# Shaping a nanobody against a periplasmic heavy metal sensor

The starting design is a nanobody of 118 residues that the model cannot place with confidence on its target, a periplasmic heavy metal sensor from Acidobacteriaceae. All structures and binding outcomes described here come from computation, and none has been measured.

The target, which may be one domain of the full protein: MGRWWDNPEVAKDLNLGNDQKQKMDDIFQQSRLKLIDLHASLQKEEAILDPLISADAPDEGKILAQIDKVAQARAELEKANARMLLSVRQVLTPDQWTKLKAARAERMAAGGPGHGGPEGPE

The starting design: EVQLVESGGGLVQPGGSLTLSCAASGFIFEIYNMAWYRQAPGKKRELVAGVTFLGGTNYMDSVKGRFTISRDNAKNSVYLQMNSLRAEDTAVYYCAAENDLDPGSLYWGQGTLVTVSS

Predicted complex (target, then binder):
């Protein structure tokens, strides 16, 4: 989702090569469909839980089992996203990674648009 | 394209209440931490309240007991309920989205002005 490497100012500041941008695009595209599926699975498990909690005579066993399924679906989504982001990180040199972290800290303190509004964050 | 759109700011008297809203789009909301920051003129931006993707909350000391952050994953929205407002709460309030594994994915809204004045 965060395809920050497509931002020309960020790419210039980090001195990103076109090869690096292509590798990050490939990683993102490979992960995207899986992330969409896992997100939908989480939403489905959450939707199943709602009526179990709302029932006039709630079933503790079913509620607890469904809570476990929601937690598992969330964990799978989180892990898939983490794997994608860690793969993107590995495309960067250590210097580029350090610069990216410093730019984030500066954006948090001084404000700047992450493609947001002009009067505060960058 | 990522967008965060704040609303709910305005002019309010001391002791009053406001609810800020932030509508998010362009990313998988459920796996991002969300936060409200504020910035008064001539001051540094400061974290007001955060809510993790797992639902854990944190608050700056001066707003504890007065402000409540919440998120609604079904509506891709985060809220800040502000009660017992004080003059020092006057600032532009910004919604933010972040993921600790991806420092390049720090997104901000345009902000909404809150003015607490008699």
């Amino acid at each position: 989702m965060g395809r920050w490497w497509d931002n020309p100012e960020v790419a210039k500041d980090l001195n990103l090569g076109n090869d690096q941008k292509q590798k990050m695009d490939d990683i993102f595209q490979q992960s995207r469909l899986k992330l969409i599926d896992l997100h939908a699975s989480l939403q489905k498990e959450e939707a199943i839980l709602d009526p179990l909690i709302s029932a006039d005579a709630p079933d503790e066993g079913k509620i607890l089992a469904q809570i476990d399924k929601v937690a598992q679906a969330r964990a799978e989504l989180e892990k898939a996203n983490a794997r994608m982001l860690l793969s993107v990180r590995q495309v960067l040199t250590p210097d580029q990674w350090t610069k990216l972290k410093a730019a984030r800290a500066e954006r948090m303190a001084a404000g700047g648009p992450g493609h947001g509004g002009p009067e505060g964050p960058e | 394209e990522v967008q965060l759109v704040e609303s709910g700011g305005g002019l309010v008297q001391p002791g009053g209440s406001l609810t800020l809203s932030c509508a998010a789009s362009g990313f998988i909301f459920e796996i991002y931490n969300m936060a409200w920051y504020r910035q008064a003129p001539g001051k540094k931006r400061e974290l007001v309240a955060g809510v993790t993707f797992l639902g854990g909350t944190n608050y700056m000391d001066s707003v504890k007991g007065r402000f409540t952050i919440s998120r609604d994953n079904a509506k891709n929205s985060v809220y800040l309920q502000m009660n017992s407002l004080r003059a020092e709460d006057t600032a532009v309030y910004y919604c933010a989205a972040e993921n600790d594994l991806d420092p390049g994915s720090l997104y901000w809204g345009q902000g909404t002005l809150v003015t607490v004045s008699s």

Numbering runs sequentially along each chain and follows no antibody scheme. Target residues are always labeled as such; all others belong to the binder, whose variable loops are CDR1, CDR2 and CDR3.

## CDR1 and the middle of CDR3

The I31->L mutant, altered in CDR1, looks like a far better binder than the start in the predictions. The nanobody now takes a defined position, with L31 lying against target L77, E78 and N81 on a helix. Leucine and isoleucine are equal in size but branch at different carbons, so the gain probably comes from shape. The change is carried forward.

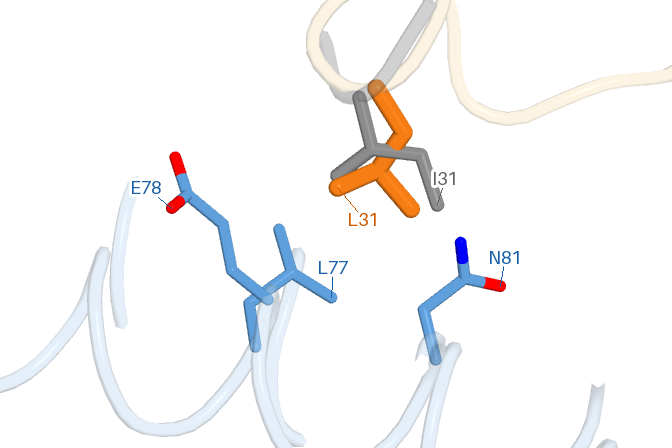
The I31->L change beside target L77, E78 and N81, with the old side chain in gray, the new one in orange and target residues in blue. In every panel, a dashed line is a polar contact in that particular model; the text counts only contacts that most of the models share.

E30->G + N99->F + P103->L makes predicted binding far weaker than that of the best design so far, and no reliable placement remains. Beforehand, E30 hydrogen bonds to target H39, N99 makes a backbone hydrogen bond with target R104, and P103 nestles among target W97, L100, K101 and R104. All these sites are altered together, so the loss cannot be assigned to any one.

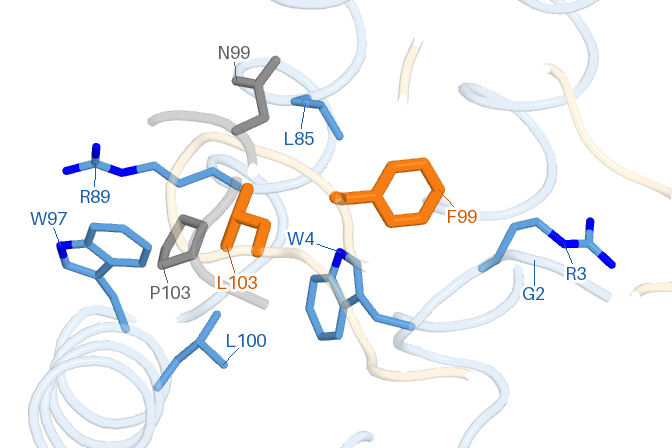
P103->L and N99->F, with target residues including W4, L85, W97 and L100.

The model estimates that L101->F + G104->F greatly diminishes binding, leaving the complex without a convincing arrangement. In the best design so far, L101 rests on target A82 and L85, while G104 grazes target W4, L100 and R107. Aromatic rings may be too bulky here, or the loop may need the backbone freedom of glycine.

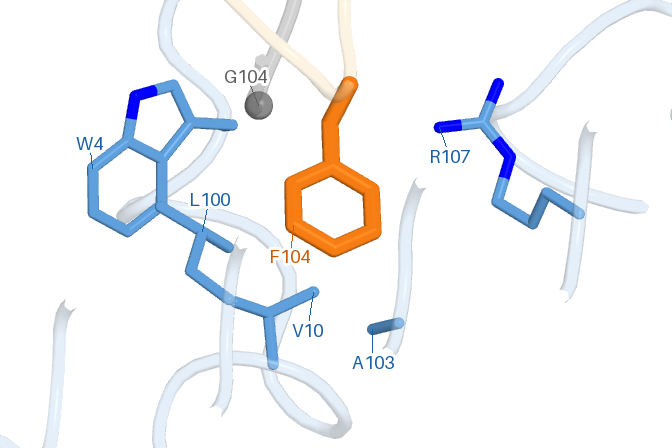
G104->F, with target W4, V10, L100, A103 and R107.

The E30->K + Y107->L mutant is predicted to be a far worse binder than the best design so far, and it cannot be placed reliably. The changes replace the side chains that hydrogen bond to target H39 and R3, respectively. Lysine reverses the charge at position 30 and cannot accept a hydrogen bond as glutamate does, although its effect is not separated from that of leucine.

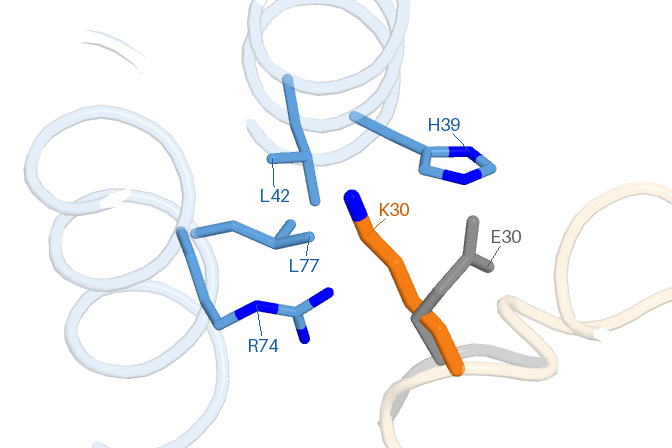
E30->K, laid onto the earlier design's pose, with target H39, L42, R74 and L77.

L101->A + P103->L makes computed binding much weaker, again with no settled position. Alanine offers less surface to target A82 and L85, and leucine removes the rigid proline ring that sits by target W97 and L100. Lost hydrophobic contact and a looser loop are both plausible causes. The best design so far still carries only I31->L.

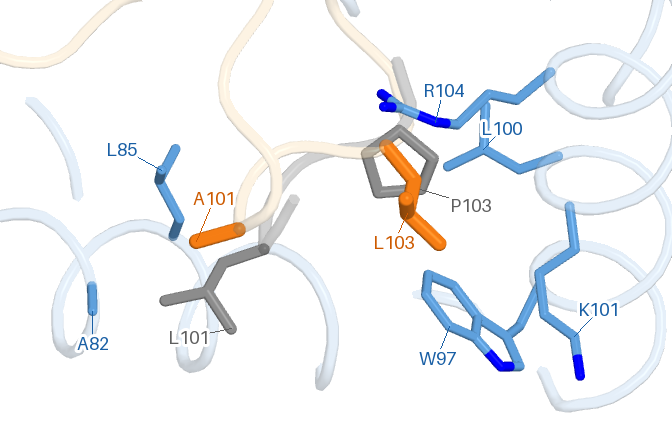
P103->L and L101->A, with target A82, L85, W97, L100, K101 and R104.

## The flanks of CDR3 and nearby loops

The model estimates that E98->Y + Y107->F boosts binding. Position 98 gives up a salt bridge with target R104 and lays its new ring against target M108, while position 107 loses its hydrogen bond to target R3 and has no lasting contact. Meanwhile, D100 takes over the pairing with target R104, and L106 settles against target R104 and R107. Aromatic rings suit methionine, but the gain may belong to the whole rearrangement. Both changes are kept.

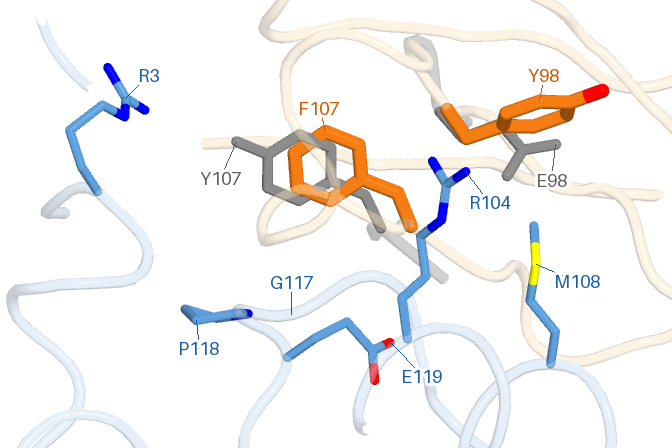
E98->Y and Y107->F, with target residues including R3, R104 and M108.

The E30->N + F53->V + L101->I mutant looks like a worse binder than the best design so far when modeled. N30 only brushes target H39, without the hydrogen bond, and V53 loses the contact that F53 makes with target E78. I101 still meets target A82 and L85 and adds target L86, but the nanobody shifts and the salt bridge from D100 to target R104 disappears. The shorter side chains at 30 and 53 may lack the necessary reach.

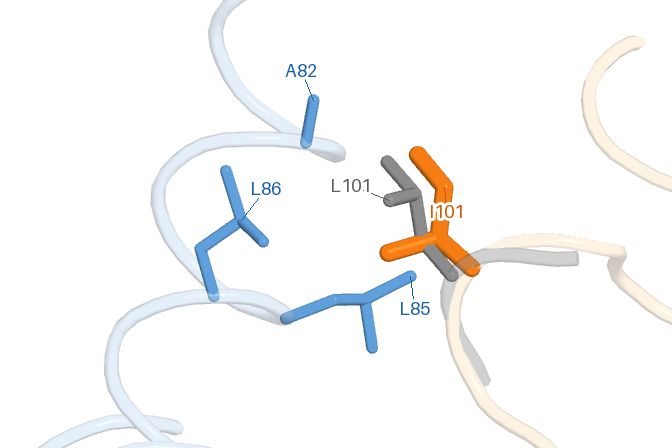
L101->I, with target A82, L85 and L86.

D102->N + S105->D is expected to make binding far weaker. N102 preserves the hydrogen bond to target W4 and the contact with target L85, and D105, like the serine before it, touches the target only lightly. The nanobody shifts, and framework residue R45 leaves target G111. Moving a negative charge along the loop may be unfavorable, but the contacts do not explain so large a loss.

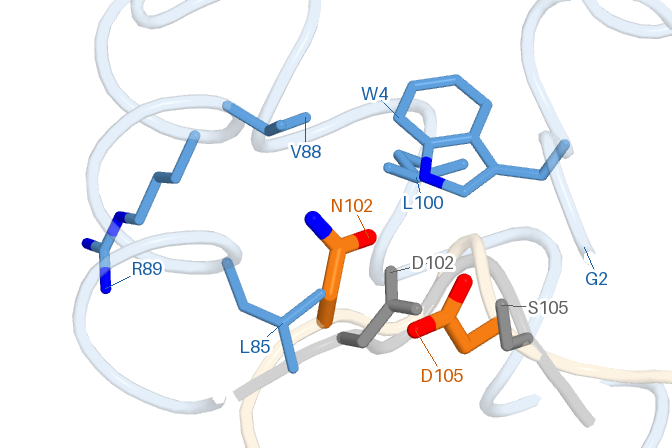
D102->N and S105->D, with target residues including G2, W4 and L85.

By the model's estimate, N99->L + G104->F sharply diminishes binding, and no trustworthy complex emerges. Leucine replaces a polar residue whose backbone bonds to target R104, and phenylalanine again replaces the glycine near target W4 and L100. Both mutants containing G104->F fare badly, which suggests crowding, though neither tests it alone.

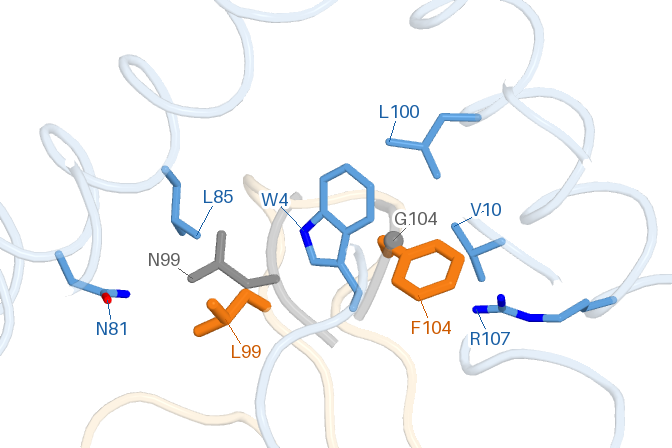
G104->F and N99->L, with target residues including W4, N81, L85 and L100.

The N99->Q + D100->E mutant is predicted to be a better binder than the best design so far. Each side chain grows by a methylene group and keeps its chemistry. Q99 retains the backbone bond to target R104 and adds a hydrogen bond to target N81, while E100 maintains the salt bridge with target R104. The longer reach of glutamine is a likely contributor, although E100 may also help. Both changes are carried forward.

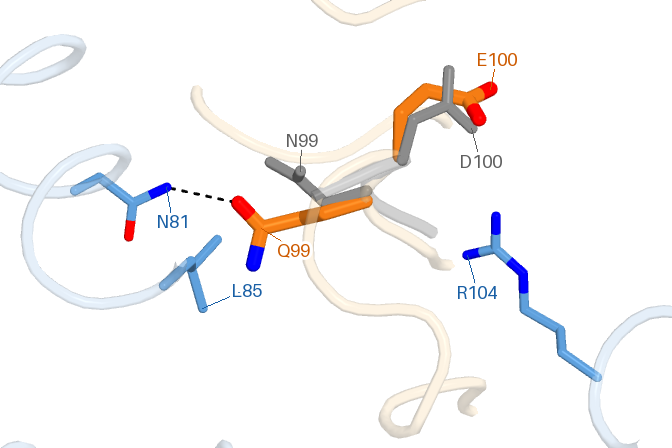
N99->Q and D100->E, with target N81, L85 and R104.

## CDR2 and the ends of the target chain

L54->R + S105->N + F107->Y makes predicted binding stronger. Where L54 merely skims target E78, R54 forms a salt bridge with it. N105 sits more closely than serine against target G2 and W4, and both N105 and the restored Y107 hydrogen bond to the backbone of target G2. Framework W108 gains contact with target M108, while D102 loses its bond to target W4. The new polar pairings plausibly outweigh that loss, and all three changes are kept.

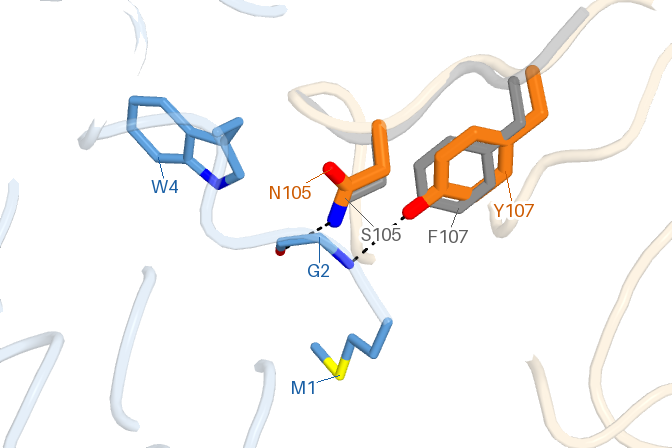
S105->N and F107->Y, with target M1, G2 and W4.

The model estimates that Y98->F leaves binding about the same. The ring still lies on target M108 and also reaches target G120 and P121. Y37 and N58 gain contacts with the same tail of the target, while R45 and W108 lose packing elsewhere. The tyrosine hydroxyl therefore seems dispensable, but with no clear gain, Y98 stays.

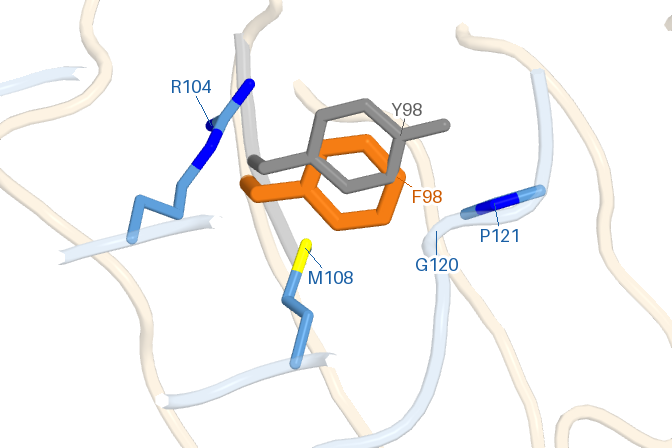
Y98->F, with target R104, M108, G120 and P121.

In the predictions, the I28->L + Y98->F + L106->F mutant looks like a worse binder than the best design so far. L28 keeps target H39 but loses target L35 and L77, F106 loses target R107, and F98 leaves target M108 for a faint touch on target R104. Because Y98->F alone is about neutral, the cost probably arises at 28 or 106, or from the combination.

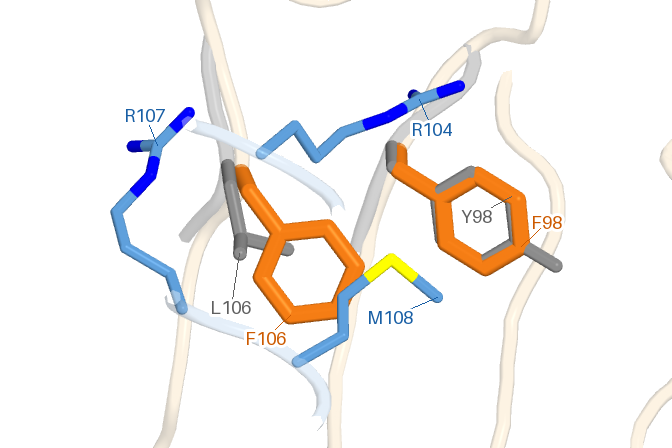
L106->F and Y98->F, with target R104, R107 and M108.

N105->Y makes modeled binding far weaker. Tyrosine still meets target W4 but loses the hydrogen bond to the backbone of target G2. The nanobody shifts, separating R45 from target A110 and L106 from target R104. Since serine serves here in earlier designs without that hydrogen bond, the bulk of the ring is probably part of the problem.

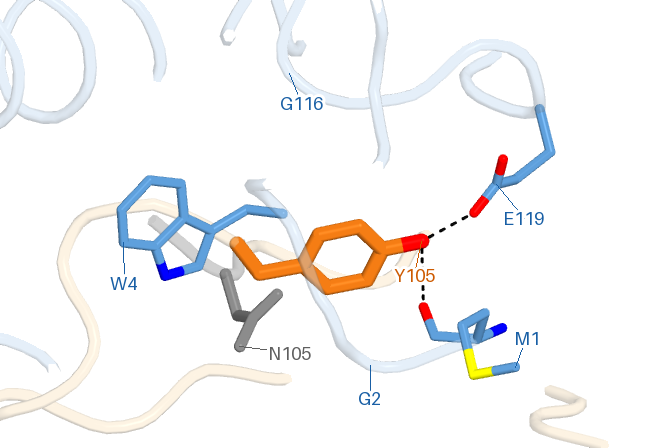
N105->Y, with target residues including M1, G2 and W4.

The model estimates that E30->D + R54->E + G104->N greatly diminishes binding. D30 keeps the bond to target H39 and remains near the like charge of target E46. E54 loses the salt bridge with target E78, which it would tend to repel. N104 gains a hydrogen bond to target R107 and closer contact with target W4 and L100, yet the nanobody moves and Y98 parts from target M108. Either the charge reversal or the loss of glycine could be responsible, and a cost from D30 is not excluded.

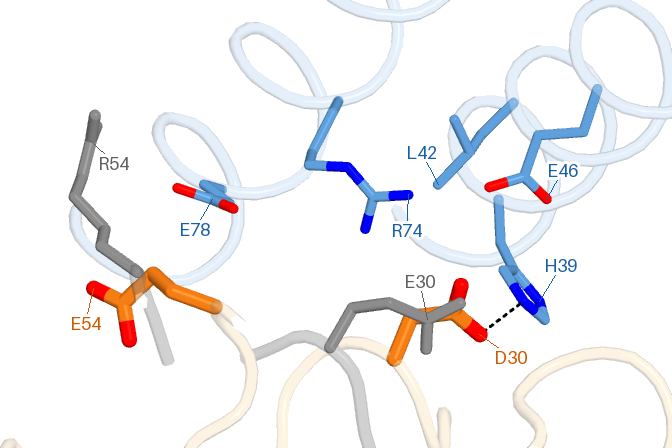
E30->D and R54->E, with target H39, L42, E46, R74 and E78.

## Binder position 99 and its surroundings

The E30->G + Y98->E + Q99->L mutant is computed to be a far worse binder than the best design so far, with no dependable placement. It removes the side chains that meet target H39, M108 and N81, respectively. Glutamate at 98 is compatible with a defined complex in an earlier design, so that change alone is a doubtful explanation.

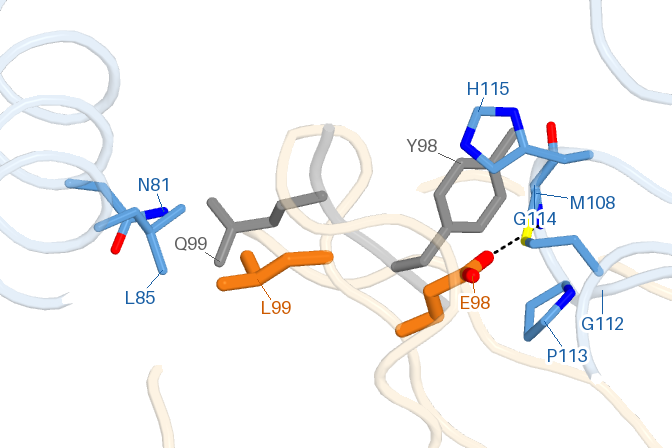
Q99->L and Y98->E, with target residues including N81, L85 and M108.

Q99->L alone makes predicted binding far weaker. The backbone bond to target R104 survives, but leucine cannot hydrogen bond to target N81, and R45 and W108 lose their hold on target A110 and M108, respectively. Asparagine serves in earlier designs without bonding to target N81, so the penalty may reflect a branched, nonpolar group in a polar site as well as the missing bond.

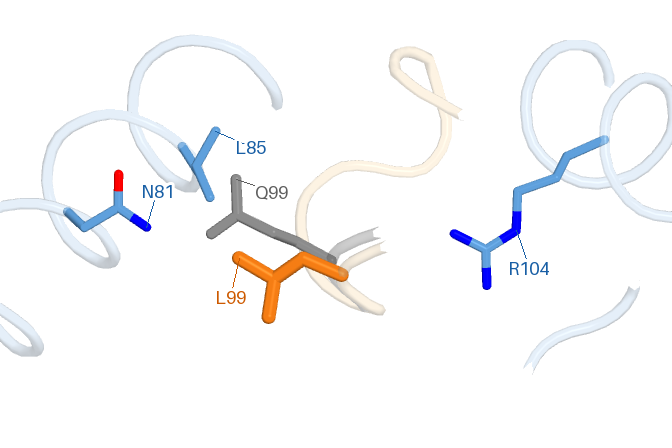
Q99->L, with target N81, L85 and R104.

## The whole interface

The best design overall comes from the L54->R + S105->N + F107->Y mutant. With position 107 back to tyrosine, it differs from the start by I31->L + L54->R + E98->Y + N99->Q + D100->E + S105->N. It is predicted to bind far better than the start, and its interface is modeled with confidence.

The final design: EVQLVESGGGLVQPGGSLTLSCAASGFIFELYNMAWYRQAPGKKRELVAGVTFRGGTNYMDSVKGRFTISRDNAKNSVYLQMNSLRAEDTAVYYCAAYQELDPGNLYWGQGTLVTVSS

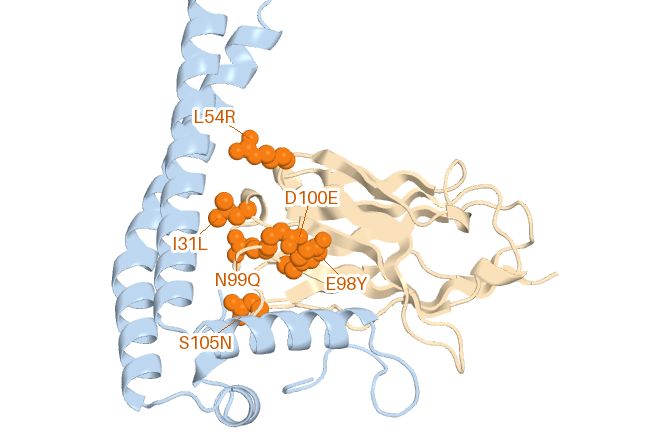
The final complex, with the target in pale blue, the binder in pale orange and side chains that differ from the start as orange spheres.

The predictions favor a binder that lays hydrophobic side chains of moderate size along the target's helices. Leucine at 31, against target L77, E78 and N81, has the most direct support. I28 near target L35, L101 on target A82, L85 and L86, P103 by target W97 and L100, and L106 along target R104 and R107 extend this surface, though they are tested only in combinations. Aromatic rings serve at 53, against target E78, and at 98, where tyrosine and phenylalanine suit target M108 about equally.

Around this surface, the favored designs supply matching polar groups: E30 for target H39, a positive R54 for target E78, the amide of Q99 for target N81, and a negative E100 for target R104. N105 and Y107 hold the backbone of target G2, while framework R45 and W108 add support around target A110 and M108.

The predictions argue most clearly against isoleucine at 31, leucine at 99 and tyrosine at 105. More tentatively, because the evidence comes from combined changes, they disfavor removing the acid at 30, placing an acid at 54, resizing L101, moving the negative charge from 102 to 105, and replacing P103 or G104.